# A two-helix minibinder against a helix-turn-helix type 11 protein

The binder covered a largely helical face of a helix-turn-helix type 11 domain-containing protein, where nonpolar patches lay beside clusters of acidic side chains. The binding effects and contacts described here came from predicted structures, and none was measured.

Target: MAEKLTKDTLAAITQEVVKIEAMKGKERKRERRSWKLRNTTLLLKKYQMLREHCEGVIPKLTEYENSIFDPEELNLESLMKYKARTKEMLDYFDLMFSSYCQYCHNQGPMAERRFNIIRQLYVFENSNENKSKNDLAAFYNIDSRTVDRDIKKASEELSIFLFGIDSLDDLSHVLFLS

Starting binder: QSPFYPIIDIRLIVAIVVAHKLMIAILRRLRELRKKGKGDSPEAKTLRKILRFLYKIWRKLLDKFLREWKRFLRRS

Predicted structure:
């Protein structure tokens, strides 16, 4: 019962976002889901480039309005123009990525594999830690189609963490964790 | 190669996310006020003060969390 509350809160946030999308029209629902996945994929693939772009940036309180990242207004051109905004977006990404890590750990070994695949492909600290899809297939003893399915599933799940919390009601479920 | 399990303070994550959502709501309201020519109104001035305090708190909490997260990623 108590263990279910912690997992249930993270799953409930995910389920509430899915419910909200279902209440929208079919075309708007499809457009929004596609937008979330497309931007998650973009952030994963561009993570290293964006980190280099904002390397050395120190957040400045006097520029806070231009620095605050709004997930609903994600735009690569804007990120390339405002290095402080890029830093805030990537720091927010790291927060959500870590939350996704905990979620995958709680789900079990298959989810942990999916997390570690996208981490090693896209979100690494050193270039020598980067692994190719072929490296990952060999390491986990799985075929390349399974690696591709893991990437897709992980990207879909991560997109809910990055873009799926739309209201304070979604967040209220998290406030009852302990 | 045993994975390390992060001990993530969920309450810290919640606080950071809630603060972030509040900052975005204030930012959106400030943008609406500017469109109406009320960017220097008493409401806008008050909202900017609130946003400044929230950003300082949010940045501090996020930096604390990210230091722990990066230590976790580097453990072997």
């Amino acid at each position: 019962m108590a263990e279910k509350l912690t997992k249930d809160t993270l799953a409930a946030i995910t389920q509430e976002v899915v419910k909200i999308e279902a209440m929208k029209g079919k075309e708007r629902k499809r457009e929004r889901r596609s937008w979330k996945l497309r931007n998650t994929t973009l952030l994963l693939k561009k993570y290293q480039m964006l980190r280099e772009h904002c390397e050395g940036v120190i957040p400045k309180l006097t520029e806070y309005e231009n620095s605050i990242f709004d997930p609903e207004e994600l735009n690569l051109e804007s990120l390339m123009k405002y290095k402080a905004r890029t830093k805030e977006m990537l720091d927010y990404f790291d927060l959500m990525f870590s939350s996704y890590c905990q979620y995958c750990h709680n789900q079990g070994p298959m989810a942990e594999r999916r997390f570690n695949i996208i981490r090693q492909l896209y979100v690494f600290e050193n270039s020598n830690e980067n692994k190719s899809k072929n490296d990952l297939a060999a390491f986990y003893n799985i075929d390349s189609r399974t690696v591709d399915r893991d990437i897709k599933k992980a990207s879909e799940e991560l997109s809910i963490f990055l873009f799926g919390i739309d209201s304070l009601d979604d967040l209220s479920h998290v406030l009852f964790l302990s | 190669q045993s994975p390390f399990y992060p001990i993530i303070d969920i309450r810290l994550i919640v606080a950071i996310v809630v603060a972030h959502k509040l900052m975005i709501a204030i930012l959106r309201r400030l943008r609406e006020l500017r469109k109406k020519g009320k960017g220097d109104s008493p409401e806008a001035k008050t909202l900017r003060k609130i946003l400044r305090f929230l950003y300082k708190i949010w940045r501090k909490l996020l930096d604390k969390f990210l230091r722990e997260w990066k230590r976790f990623l580097r453990r072997s």

The binder's first helix ran from target L175, L171 and L95 toward E65, D70 and E73. Its second helix crossed target Y64, E88, D91 and S98. Each trial swapped binder residues in the working design, the best found up to that point.

## The rim and the charged contacts

Trial 1 combined I8Q and R48A, and predicted affinity stayed about level. Loop residue I8 had only grazed target Q102, and glutamine found no lasting partner. In the second helix, alanine gave up the contact of R48 with target E65, while its backbone hydrogen-bonded to target Y64. Neither swap was kept.

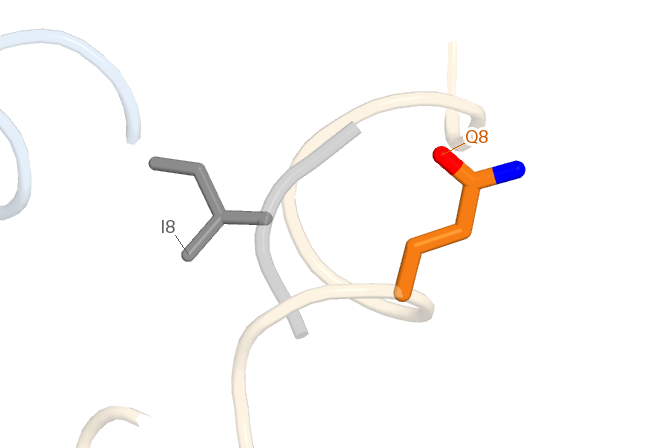
I8Q, with the old binder overlaid on the new pose and no target residue near enough to draw; close-ups show old side chains in gray, new ones in orange and target residues in blue. These views use one predicted model apiece and draw its polar contacts as dashes; the text counts only contacts that most of the models share.

Trial 2, K21R, was computed to be neutral and was set aside. Like lysine, arginine in this first-helix position hydrogen-bonded to the backbone of target I165. The pose shifted, and a new salt bridge to target E21 may have been offset by the nearby positive charge of target K24.

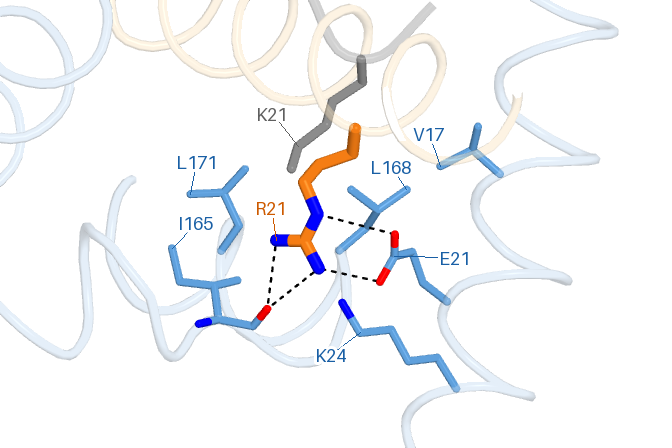
K21R with target V17, E21, K24, I165, L168 and L171.

K70R, in trial 3, made no clear difference to the score, so lysine stayed. Arginine added salt bridges from the second helix to target D91 and D94 but remained close to the like-charged target R51. Extra ion pairs may earn little where water competes for them.

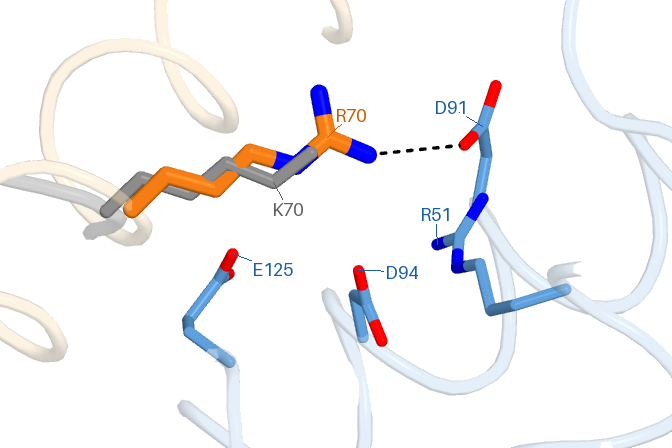
K70R with target R51, D91, D94 and E125.

Trial 4 paired K21E with R52I and was predicted to bind worse. Glutamate cannot donate the hydrogen bond that lysine made to the target I165 backbone, and it brought negative charge near target E21. Isoleucine preserved the contacts of R52 with target L61 and Y64. The charge reversal was thus the likelier cause, though it was not tested alone.

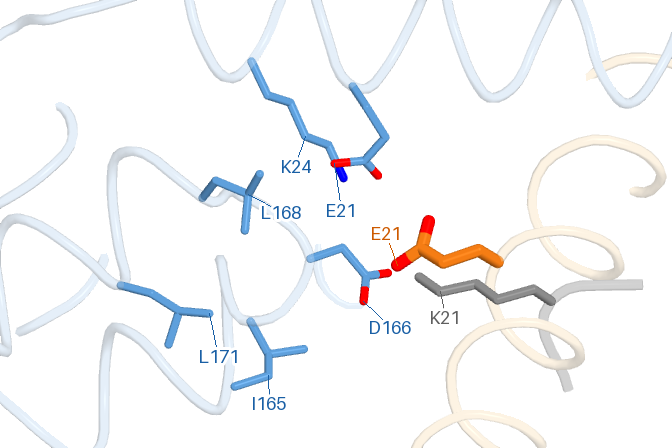
K21E with target E21, K24, I165, D166, L168 and L171.

In trial 5, Y5E, P6A and K35R left predicted affinity much as it was and were not retained. The binder's N-terminal loop lost the contact between Y5 and target H105, while its F4 picked up target Q102. Positions 6 and 35 had no consistent partner before or after.

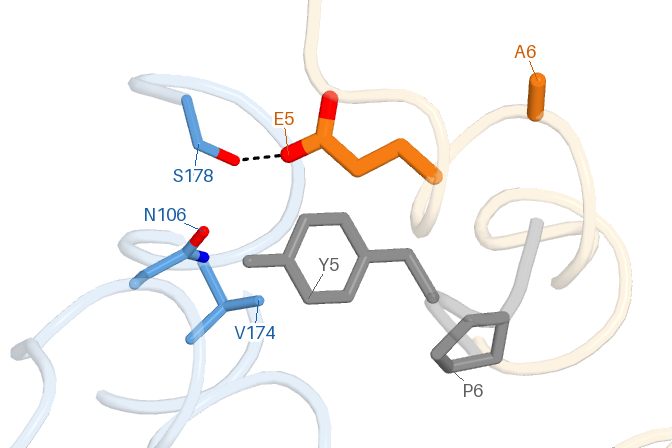
Y5E and P6A with target N106, V174 and S178, the old binder overlaid on the new pose.

## The nonpolar patches and their borders

Trial 6 introduced R34K, L62V and L66Y, a set computed to be unfavorable. Lysine lost the salt bridge that R34 made to target E65. In the second helix, the shorter valine still touched target D91 but no longer reached L95. Tyrosine added hydrogen bonds to target D91 and D94, the residues L66 had rested against. The losses may have outweighed that gain, but no swap could be singled out.

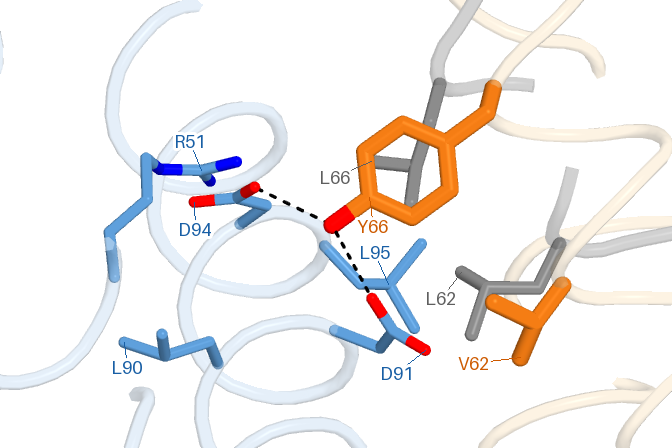
L66Y and L62V with target R51, L90, D91, D94 and L95.

With V18A in trial 7, predicted affinity was higher, and this variant became the working design. Valine in the first helix had only brushed target L171, whereas alanine settled against target L168. A smaller side chain may have fitted this leucine-rich surface more closely, and alanine also favors a helix more than valine does.

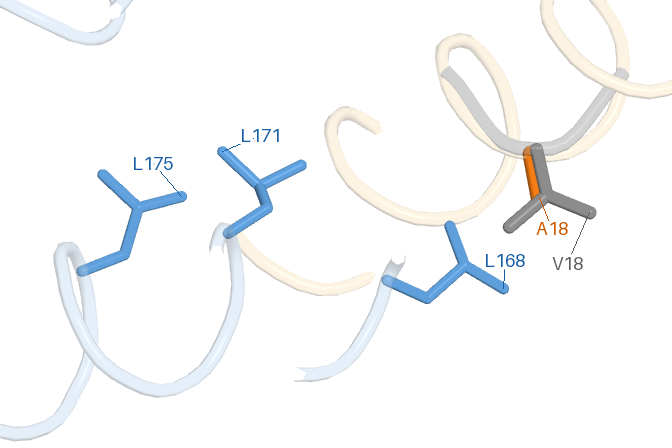
V18A with target L168, L171 and L175.

Trial 8, I10P with R34E, scored about even with the working design and was not adopted. Proline, near the start of the first helix, retained isoleucine's contacts with target L175 and F176. Glutamate replaced the salt bridge to target E65 with a like-charge encounter. Either both swaps mattered little or their effects cancelled.

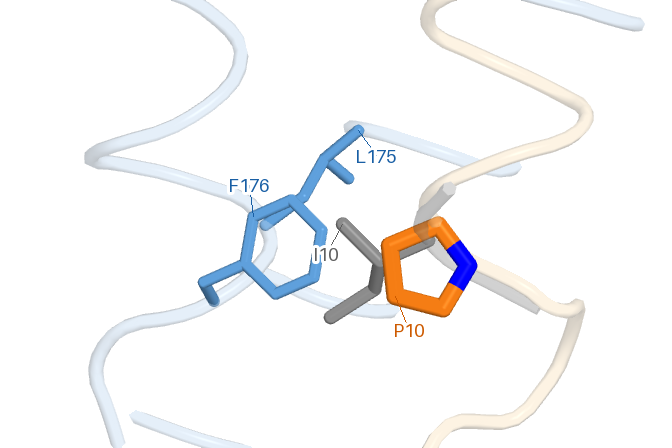
I10P with target L175 and F176.

The lone swap L66I in trial 9 was inferior by the score. Leucine had lain against target D91 and D94, but isoleucine reached only D91, and nearby binder L62 slipped from target L95 to D91. Branching close to the backbone probably suited this stretch of helix poorly.

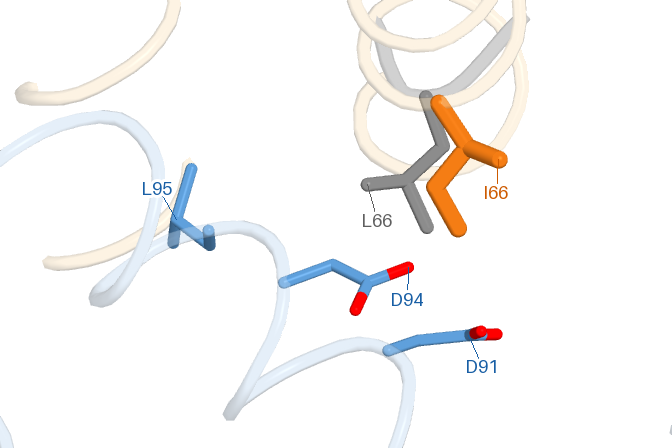
L66I with target D91, D94 and L95.

For V14K and R52Q in trial 10, the computed effect was negligible, and neither carried forward. Lysine traded valine's glancing contacts for a hydrogen bond to target S172, while binder I13 lost touch with target L95. Glutamine rested on target Y64 as R52 had, suggesting that this contact needed no charge.

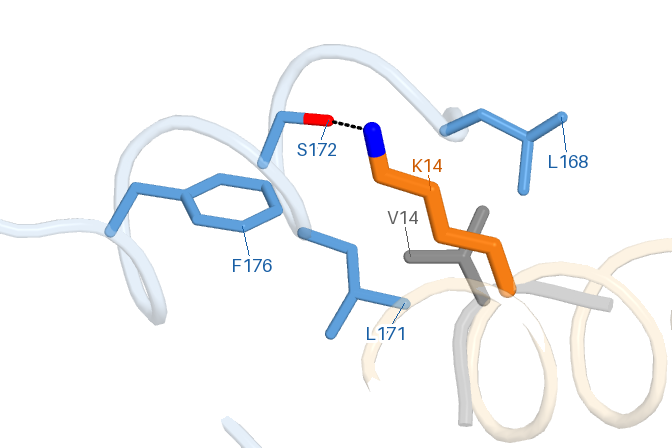
V14K with target L168, L171, S172 and F176.

## The aromatic residues and their neighbors

Trial 11 brought together F4Y, W58Y and L62M, and was predicted to bind better. Position 4 had no stable target contact either way. Tyrosine at 58 only skimmed target E88 and Y92, where tryptophan had leaned on E88. Methionine kept leucine's contact with target L95 and also reached D91, and binder D63 no longer lay near that like charge. The flexible methionine may have fitted this mixed surface better, but the credit could not be divided. All three swaps entered the working design.

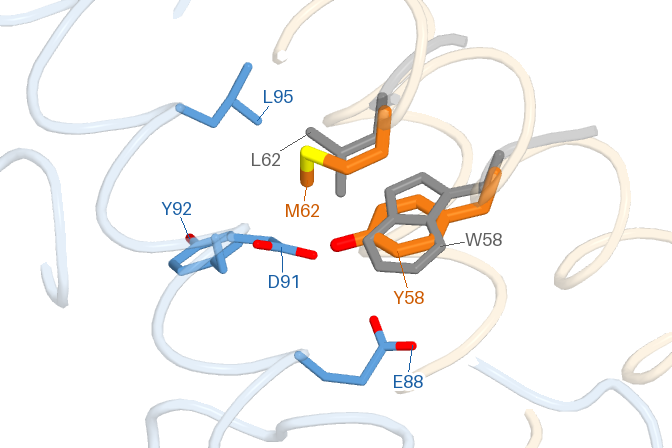
L62M and W58Y with target E88, D91, Y92 and L95.

Predicted affinity was lower in trial 12, which made Y55K and F65Y. Binder Y55 had spanned target L61, Y64, I68 and E88, hydrogen-bonding to the last. Lysine formed a salt bridge with target E88 and a hydrogen bond with S67, but lost I68. Tyrosine at 65 gained a hydrogen bond to target S98 and lost phenylalanine's contact with D94. The new polar bonds apparently did not repay the lost packing.

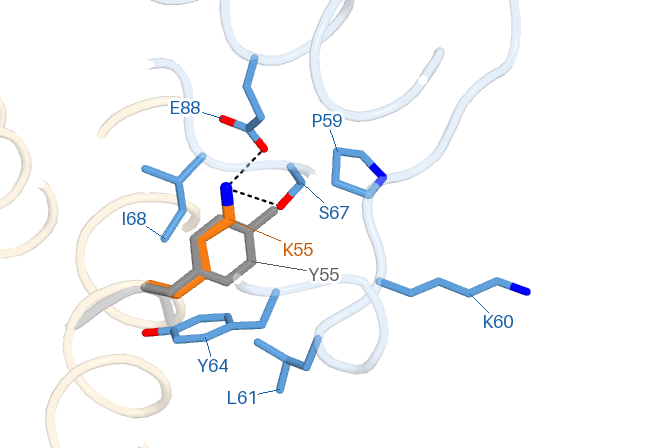
Y55K with target P59, K60, L61, Y64, S67, I68 and E88.

## Along the two helices

Trial 13 joined I10V, R31M and L66I, and the combination was computed to be unfavorable. Valine kept target L175 and exchanged Q102 for F176. Methionine removed the salt bridge from R31 to target E73, and I66 again missed target D94. The pose shifted, breaking the hydrogen bond from binder H20 to the target F69 backbone. Since L66I had been unfavorable alone, the other swaps were not necessarily harmful.

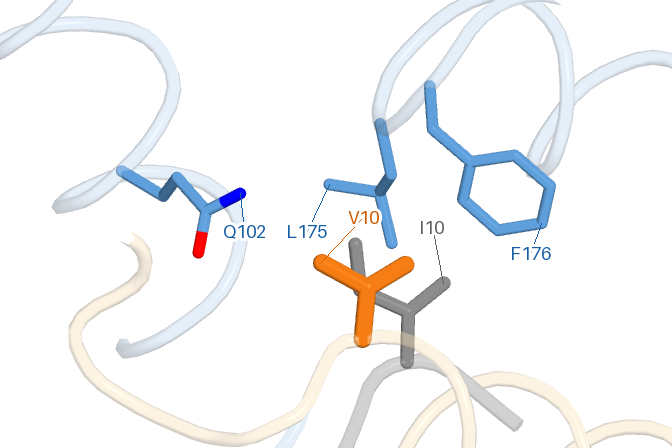
I10V with target Q102, L175 and F176.

I24V, in trial 14, was predicted to bind about equally well, so isoleucine remained. Both side chains rested against target D70 from the first helix, and isoleucine's extra carbon seemed to add little.

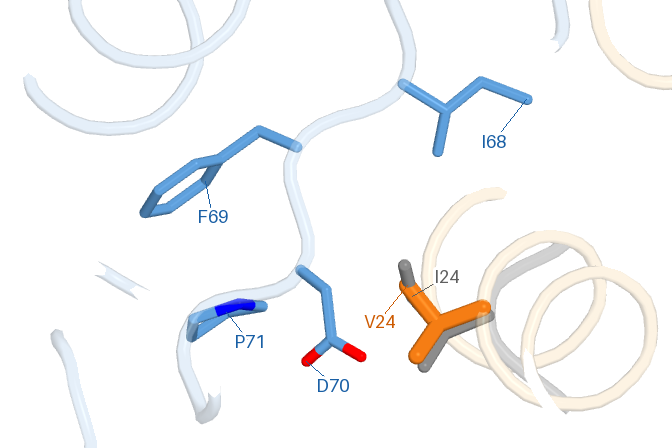
I24V with target I68, F69, D70 and P71.

Trial 15 combined I10P and V14I and was superior by the score, so both joined the working design. Proline touched target L175 and F176, where I10 had touched Q102 and L175. Valine at 14 had only grazed target L168 and L171, but the larger isoleucine nestled against L171, S172 and L175. Binder Y4 also gained contact with target F176 and a hydrogen bond to the L175 backbone. Fuller coverage of this nonpolar patch was a plausible explanation, although neither swap was tested by itself.

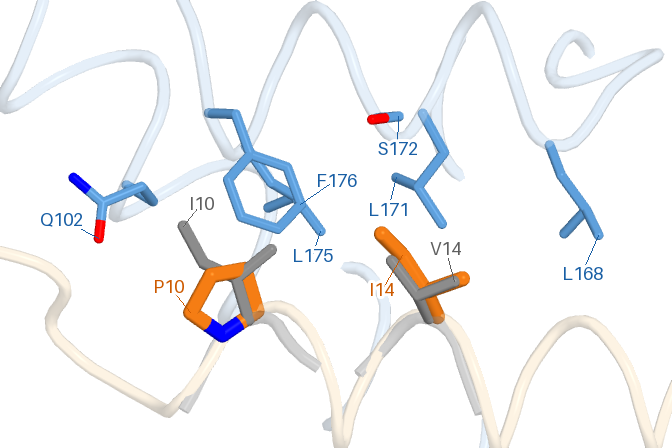
V14I and I10P with target Q102, L168, L171, S172, L175 and F176.

In trial 16, P6A, A15V and R52K left predicted affinity essentially unchanged and were not kept. Position 6 still only brushed target Q102, position 15 still had no regular partner, and lysine lay against target Y64 as arginine had.

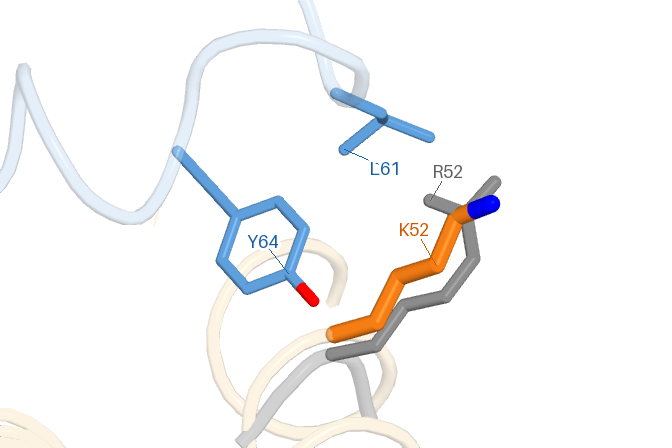
R52K with target L61 and Y64.

## What the target surface favors

The best design was that of trial 15, carrying F4Y, I10P, V14I, V18A, W58Y and L62M. It was predicted to bind far better than the starting binder, and its interface was modelled with confidence.

Final binder: QSPYYPIIDPRLIIAIVAAHKLMIAILRRLRELRKKGKGDSPEAKTLRKILRFLYKIYRKLMDKFLREWKRFLRRS

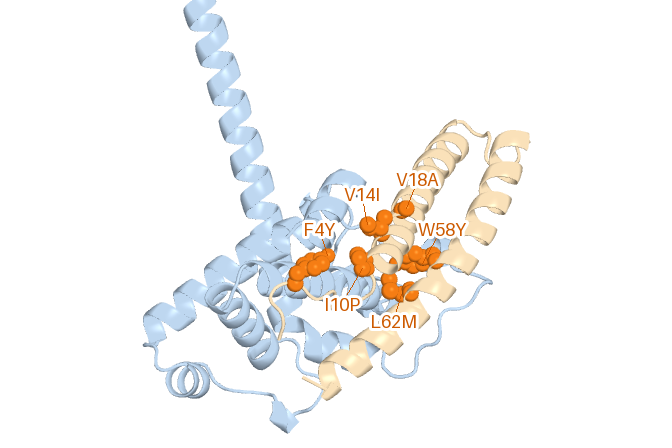
The final complex, with the target in pale blue, the binder in pale orange and side chains that differ from the start as orange spheres.

The predictions favored closely fitted nonpolar side chains over the target patch of L168, L171, L175 and F176. That meant a small alanine at binder position 18 and, as a pair, proline at 10 and isoleucine at 14, supported by I13, V17 and Y4. On the second helix they favored leucine over isoleucine at 66, and designs with a long nonpolar residue at 62 reaching target L95 and with Y55 and F65 intact.

The favored design also held hydrogen-bond donors at binder positions 20 and 21 for the target backbone, with arginines at 28, 31, 34 and 59 facing the target's acidic clusters. Position 52 tolerated lysine or glutamine in the combinations tried, and 24 tolerated valine. The predictions gave no clear reward for added salt bridges alone. Less certainly, because these swaps came in groups, they argued against an acid at 21, a short side chain at 62, and trading broad aromatic contact for polar bonds.